# Minibinder variants against a PIN domain-containing protein

The target is a PIN domain-containing protein from Cyanophyceae.

Target sequence: MNGMKLDYLIDTNIFISLFNDQLSEPIPDSQLGYSIITKIELLSFTSLSEEEEKLIRTSLKSLSEISLNSNIADIAEKTIQLRQKYNLKIPDAIIVSSAWETQSILITNDQQLKKINEIEIISLGTKTP

Starting binder sequence: SLEALLERVRDPRRPYSGRIQMLAIVYARAKRLGSARGRRLVMEAFDQAERDEAEAQARRRRQ

Structure prediction before any mutation:
């Protein structure tokens, strides 16, 4: 981080929708970031072509990456609390904790996360088949 | 049109991250439409945008 304040943290499902031409609303033109968990999830698909891998890496390189090395103890404590309170899977809890730690708004279309009160969450519209 | 979207990506007044996001959208569209030519044009535009940003960053460091 260059000391810039992050406005939004983008969840994995938003990138998947973006890369599949399924978003009907644009991602805001703001200070955007993503968790390293999201990078891992996106790049773990075994069927990615070289073009698709480059697309994902270039897109993420233009944004801010939130790693687990920065403030790891605080993120871990928030992750524990969120898992206990909301029964979240570990990847989701880390992503939400990262938004909480950075005071950013989480953009996600996972409706199960909407009940989380510790952060602000918004969704983006998707195209209907 | 694909060409119209690519022309907007070349506008240096647009922020770099915004231009990269627009290229990602155009790539996804070309892939869904089965346009191999469209995908190639987008990947060429990605390479050019990265080169332009690297040059712009170098100029800023000299100033």
């Amino acid at each position: 981080m260059n000391g810039m304040k992050l406005d939004y943290l983008i969840d994995t499902n938003i990138f998947i929708s973006l890369f599949n031409d399924q978003l009907s609303e644009p991602i805001p033109d703001s200070q955007l970031g993503y968790s390293i968990i999201t990078k891992i999830e996106l790049l773990s698909f075994t069927s990615l072509s070289e073009e698709e891998e480059k697309l994902i890496r270039t897109s993420l390189k233009s944004l801010s990456e939130i790693s687990l090395n920065s403030n790891i103890a605080d993120i871990a404590e928030k992750t524990i609390q969120l898992r206990q309170k909301y029964n979240l899977k570990i990847p989701d809890a880390i992503i939400v904790s990262s938004a909480w730690e950075t005071q950013s708004i989480l953009i996600t279309n996972d409706q199960q996360l909407k009940k989380i009160n510790e952060i602000e969450i918004i969704s983006l519209g998707t195209k209907t088949p | 049109s694909l060409e119209a979207l690519l022309e907007r990506v070349r506008d240096p007044r647009r922020p770099y991250s915004g231009r990269i996001q627009m290229l990602a959208i155009v790539y996804a569209r070309a892939k869904r439409l089965g346009s191999a030519r469209g995908r190639r044009l987008v990947m060429e535009a990605f390479d050019q945008a990265e080169r332009d940003e690297a040059e712009a960053q170098a100029r800023r460091r000299r100033q």

No binding was measured; every structure and effect described here comes from a structure prediction model.

## The acidic residues and the patch around target S59

Q: Binder K31, on helix 2, forms a salt bridge with target E52. What does the mutation K31N do?

A: The variant ranks worse than its parent, the starting design, and the model cannot place it confidently. Asparagine is short and neutral, so it probably cannot replace lysine's pairing with E52.

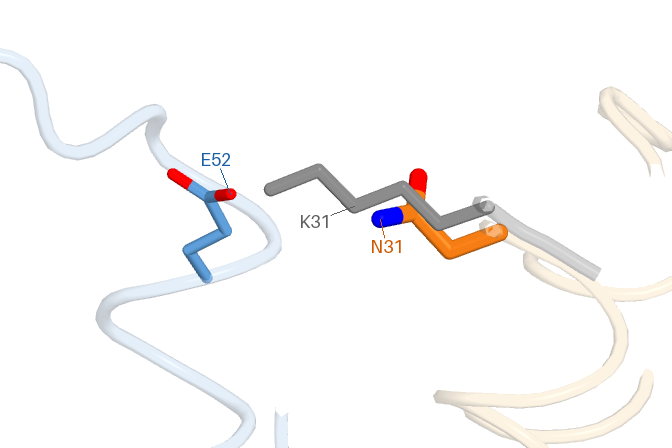
K31N beside target E52, with the old side chain in gray, the new one in orange and target residues in blue. Only one of the repeated predictions is pictured each time, with dashes for its possible hydrogen bonds; only those that persist from model to model count as bonds in the text.

Q: Binder A28, also on helix 2, sits against target F19, N20 and D21. How does A28R fare?

A: It underperforms in silico. No reliable binding mode emerges. Arginine could in principle pair with D21, but there may be too little room for it.

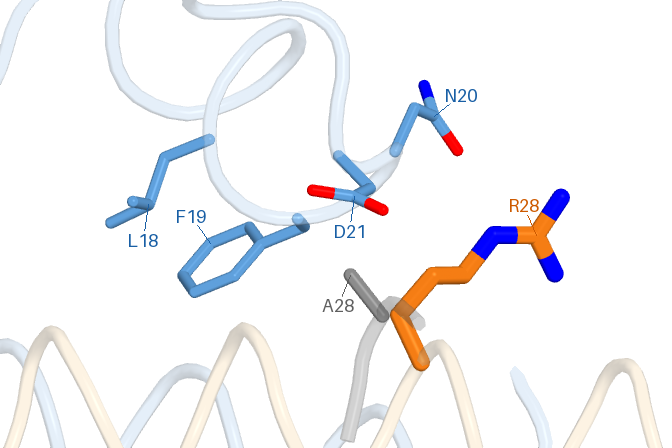
A28R with target L18, F19, N20 and D21.

Q: Earlier in helix 2, binder I20 touches target T58, S59 and S62. What follows from I20L?

A: Predicted affinity decreases, and the binder's placement is uncertain. Leucine is the same size as isoleucine but branches farther from the backbone, a shape that may fit less well in this parent.

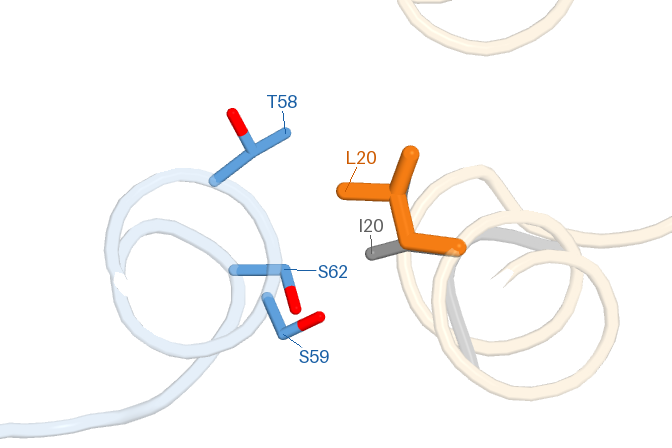
I20L with target T58, S59 and S62.

Q: On helix 3, binder R39 makes a salt bridge to target E51. How does R39V compare?

A: It ranks worse. The model finds no convincing complex, plausibly because valine has neither the charge nor the reach to engage E51.

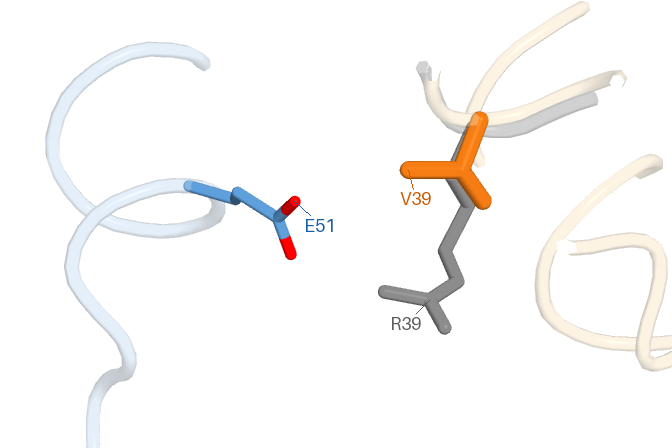
R39V beside target E51.

Q: I20G removes the binder side chain that meets target T58, S59 and S62. What is the effect?

A: The variant underperforms the parent in silico and has no dependable pose. Glycine offers almost nothing to pack against and tends to destabilize helices; either could contribute.

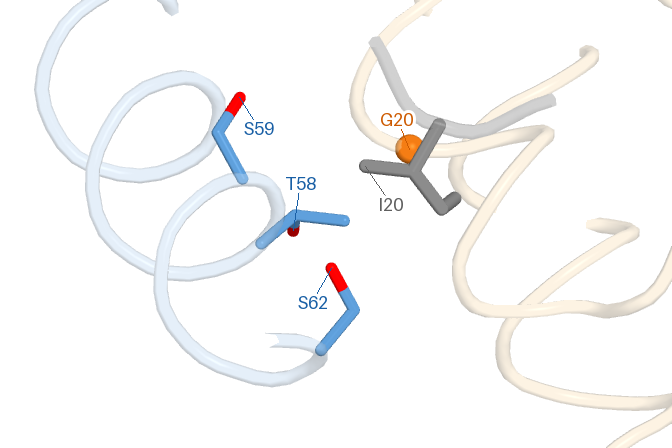
I20G facing target T58, S59 and S62.

Q: What happens when A28E replaces the binder alanine next to target F19, N20 and D21?

A: Predicted affinity decreases sharply, with no trustworthy placement. Glutamate probably crowds the site and also brings a negative charge close to D21, which would explain why it costs more than arginine.

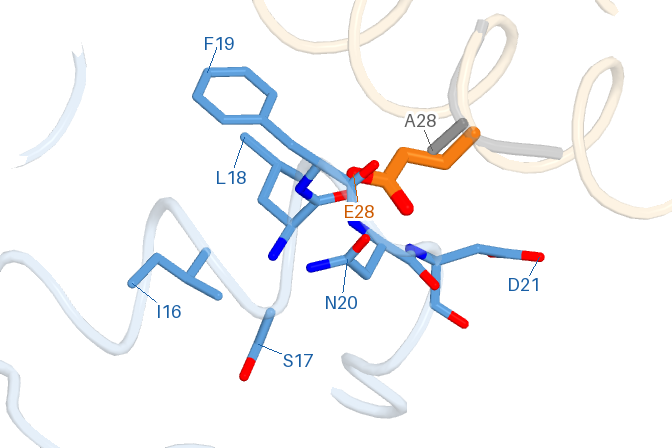
A28E laid onto the parent's pose, near target L18, F19, N20 and D21.

Q: Binder R29, on helix 2, pairs with target D21 but also lies near the positive charge of target K127. How does R29H rank?

A: Worse, so the starting design remains the parent. The complex is too uncertain to show new contacts. Histidine is shorter and mostly neutral, and losing the salt bridge likely outweighs any relief from repulsion.

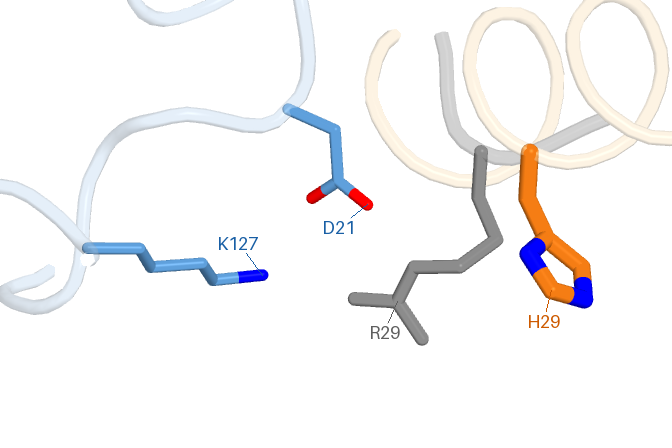
R29H with target D21 and K127.

## The hydrophobic surface and the contacts with target E51

Q: Binder S17, near the start of helix 2, rests against target S62. What does S17F do?

A: It ranks far better and becomes the parent. F17 packs against target I27, L32 and L63, and burying an aromatic ring among these hydrophobic residues probably drives the gain.

Other contacts shift too. Binder P15 now meets target D29, and binder Q21 meets target L18 and P26. Binder I20 loses target T58 and S62, while binder A28 loses target F19.

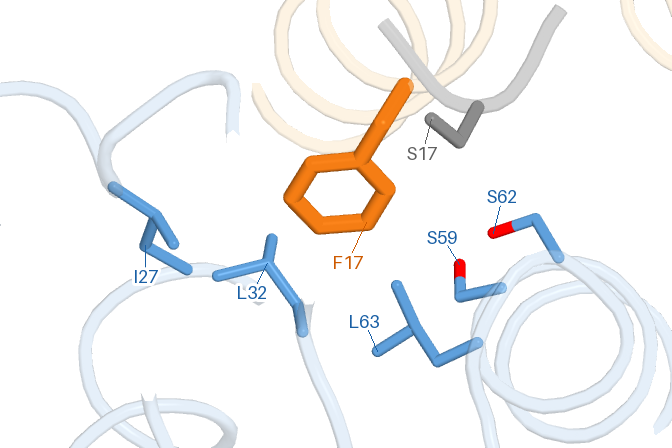
S17F with target I27, L32, S59, S62 and L63.

Q: In this parent, binder A24 lies midway along helix 2 against target L18 and F19. How does A24I fare?

A: Predicted affinity is essentially unchanged, and the parent keeps alanine. Isoleucine touches the same two residues, suggesting that the site accepts extra bulk without rewarding it.

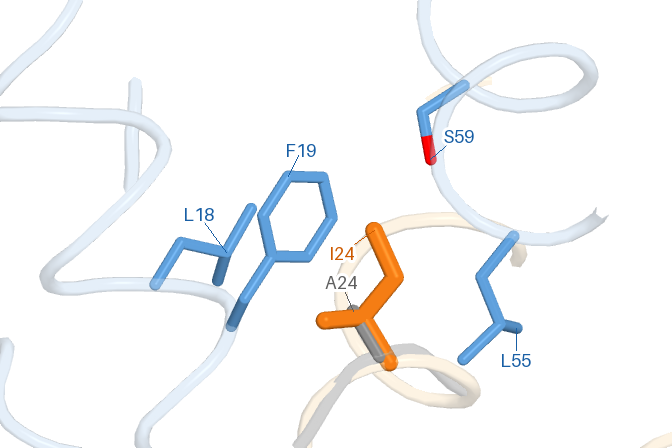
A24I with target L18, F19, L55 and S59.

Q: Binder M43, on helix 3, lies against target E51 and K54. What is the result of M43K?

A: The variant ranks far worse and cannot be positioned with confidence. Methionine probably packs along the hydrocarbon parts of these charged side chains, whereas lysine adds a charge that K54 may repel.

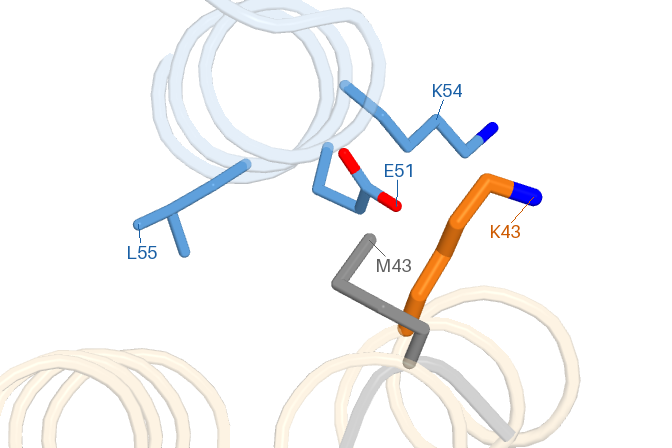
M43K with target E51, K54 and L55.

Q: Binder Y27, on helix 2, hydrogen-bonds to target E51 and contacts target E51, E52 and L55. How does Y27E compare?

A: It underperforms in silico by a wide margin, leaving the pose unresolved. The likely causes are the loss of the ring's packing and a new negative charge beside two target glutamates.

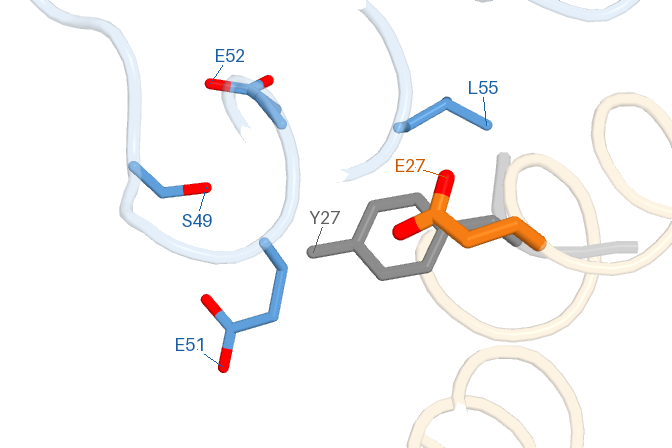
Y27E with target S49, E51, E52 and L55.

Q: Binder I25, on helix 2, touches target L18. What follows from I25N?

A: Predicted affinity decreases. Asparagine only grazes target L18 and D21, so a useful hydrophobic contact appears to be lost without a firm polar replacement.

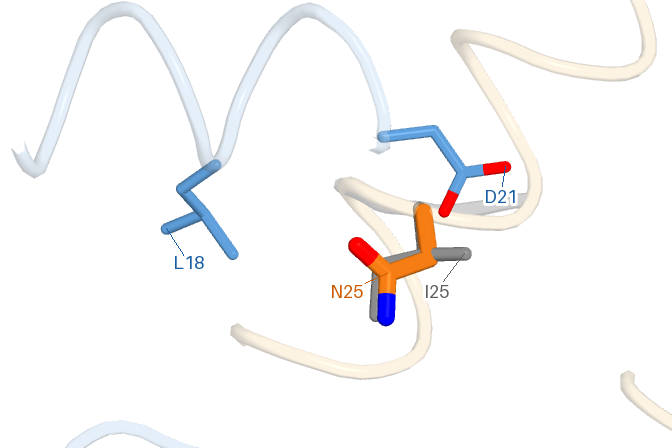
I25N beside target L18 and D21.

Q: R39Q puts glutamine where the binder forms its salt bridge with target E51. How does it rank?

A: Far worse, and the model settles on no clear pose. With both valine and glutamine falling short, arginine's charge and length seem to matter more than polarity alone.

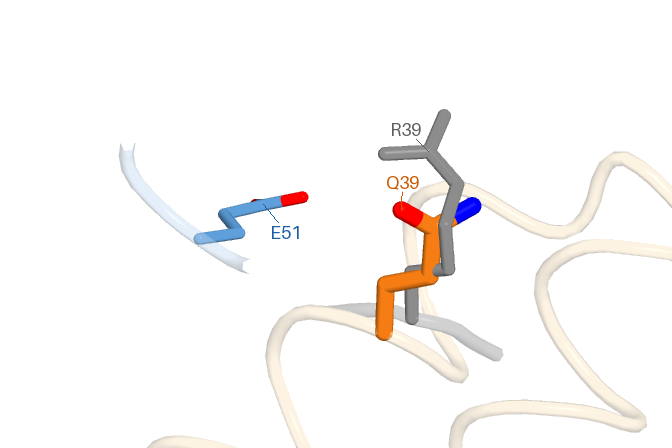
R39Q beside target E51.

## Binder positions 20 to 23 on helix 2

Q: With F17 present, binder I20 contacts only target S59. What does I20L do in this setting?

A: It outperforms the parent in silico and is carried forward. L20 packs against target T58, and binder M43 gains target L55. Binder A24 loses target L18, and binder E50 loses target T58.

The same mutation ranks worse alongside binder S17. F17 presumably seats the helix differently, changing which shape fits at position 20.

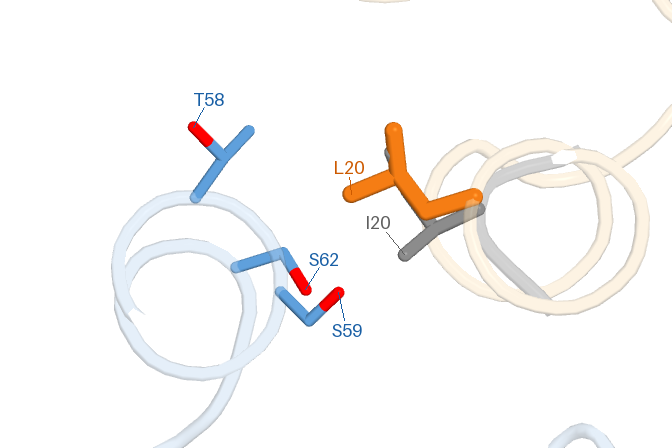
I20L in the F17 parent, with target T58, S59 and S62.

Q: Binder L20 now rests on target T58. What is the effect of L20S?

A: Predicted affinity decreases steeply. Serine makes only marginal contact with target T58 and S59, while target L55 gains binder A24 and loses binder M43. A small polar residue probably leaves this space underfilled.

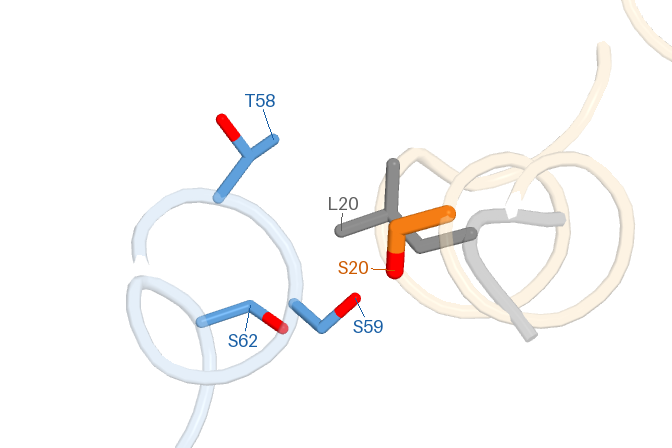
L20S with target T58, S59 and S62.

Q: How does L20A fare at the same contact with target T58?

A: It ranks far worse. Alanine just brushes target S59, although binder A24 regains target L18. Because alanine is nonpolar and favors helices, the missing bulk is the likeliest cause.

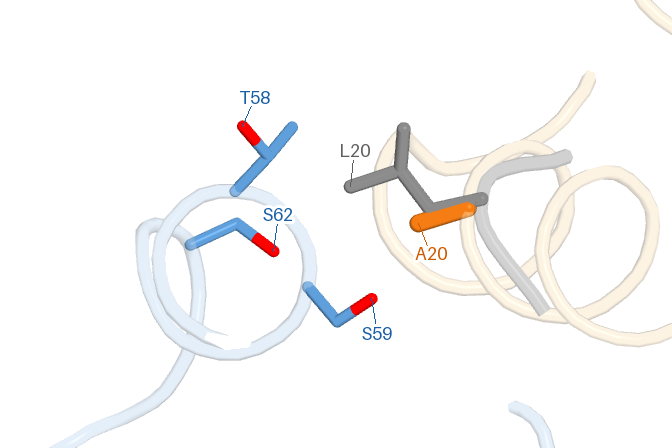
L20A with target T58, S59 and S62.

Q: Binder Q21 contacts target L18, P26 and I27 and hydrogen-bonds to the I27 backbone. What does Q21Y do?

A: The variant underperforms heavily in silico, with no reliable complex. A rigid, bulky tyrosine probably cannot reproduce glutamine's hydrogen bond and may crowd its neighbors.

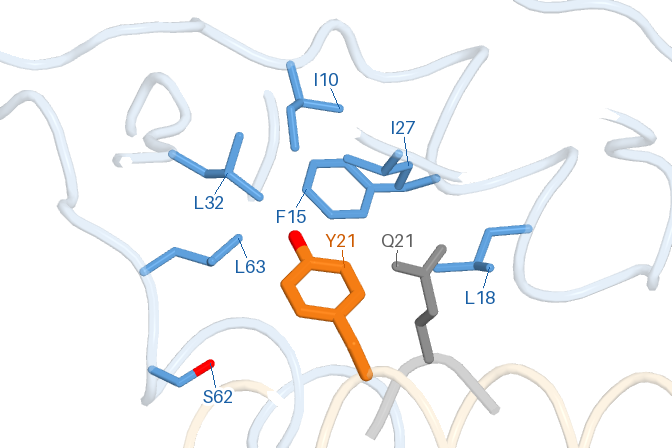
Q21Y with nearby target residues, including F15, L18, I27 and L32.

Q: Binder L23 has no consistent contact with the target. How does L23A compare?

A: It ranks better and becomes the parent. A23 only skims target L55, but binder A24 gains target L18, binder F46 gains target K54, and binder E50 gains target T58. Binder M43 loses target K54.

Alanine's own contact does not explain the result. Removing bulk may let the two helices settle differently against the target.

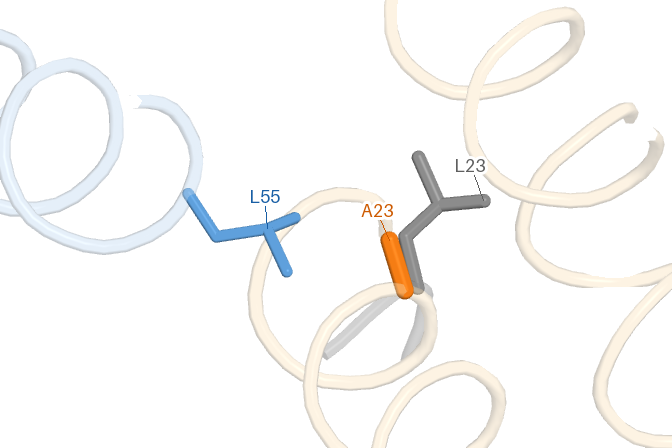
L23A beside target L55.

## The whole interface

The best design carries S17F, I20L and L23A. It ranks far better than the start, and its interface is predicted with confidence.

Final binder sequence: SLEALLERVRDPRRPYFGRLQMAAIVYARAKRLGSARGRRLVMEAFDQAERDEAEAQARRRRQ

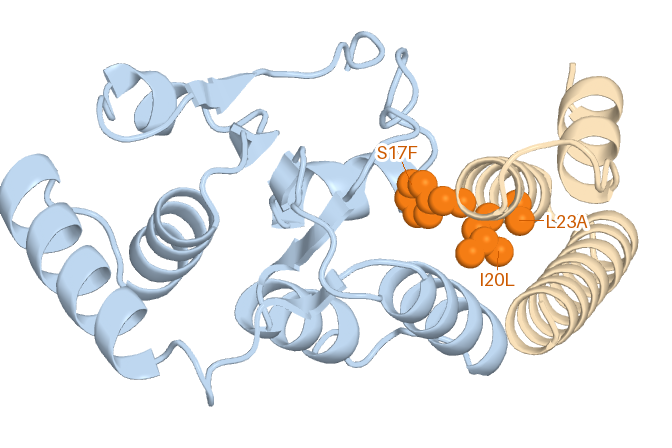
The final complex, with the target in pale blue, the binder in pale orange and side chains that differ from the start as orange spheres.

The predictions favor a binder with an aromatic ring at position 17 against target I27, L32 and L63. With that ring present, leucine is the preferred residue tested at position 20. They also favor binder Q21 for its backbone hydrogen bond, and binder I25, Y27 and M43 for packing. Alanine suits positions 23 and 28, while position 24 accepts alanine or isoleucine.

Around this packing, the predictions favor positive side chains opposite the target's acids: binder R29 with target D21, binder K31 with target E52, and binder R39 with target E51. They disfavor neutralizing those binder residues, shrinking position 20, or placing tyrosine at 21, asparagine at 25, glutamate at 27, a long charged residue at 28 or lysine at 43.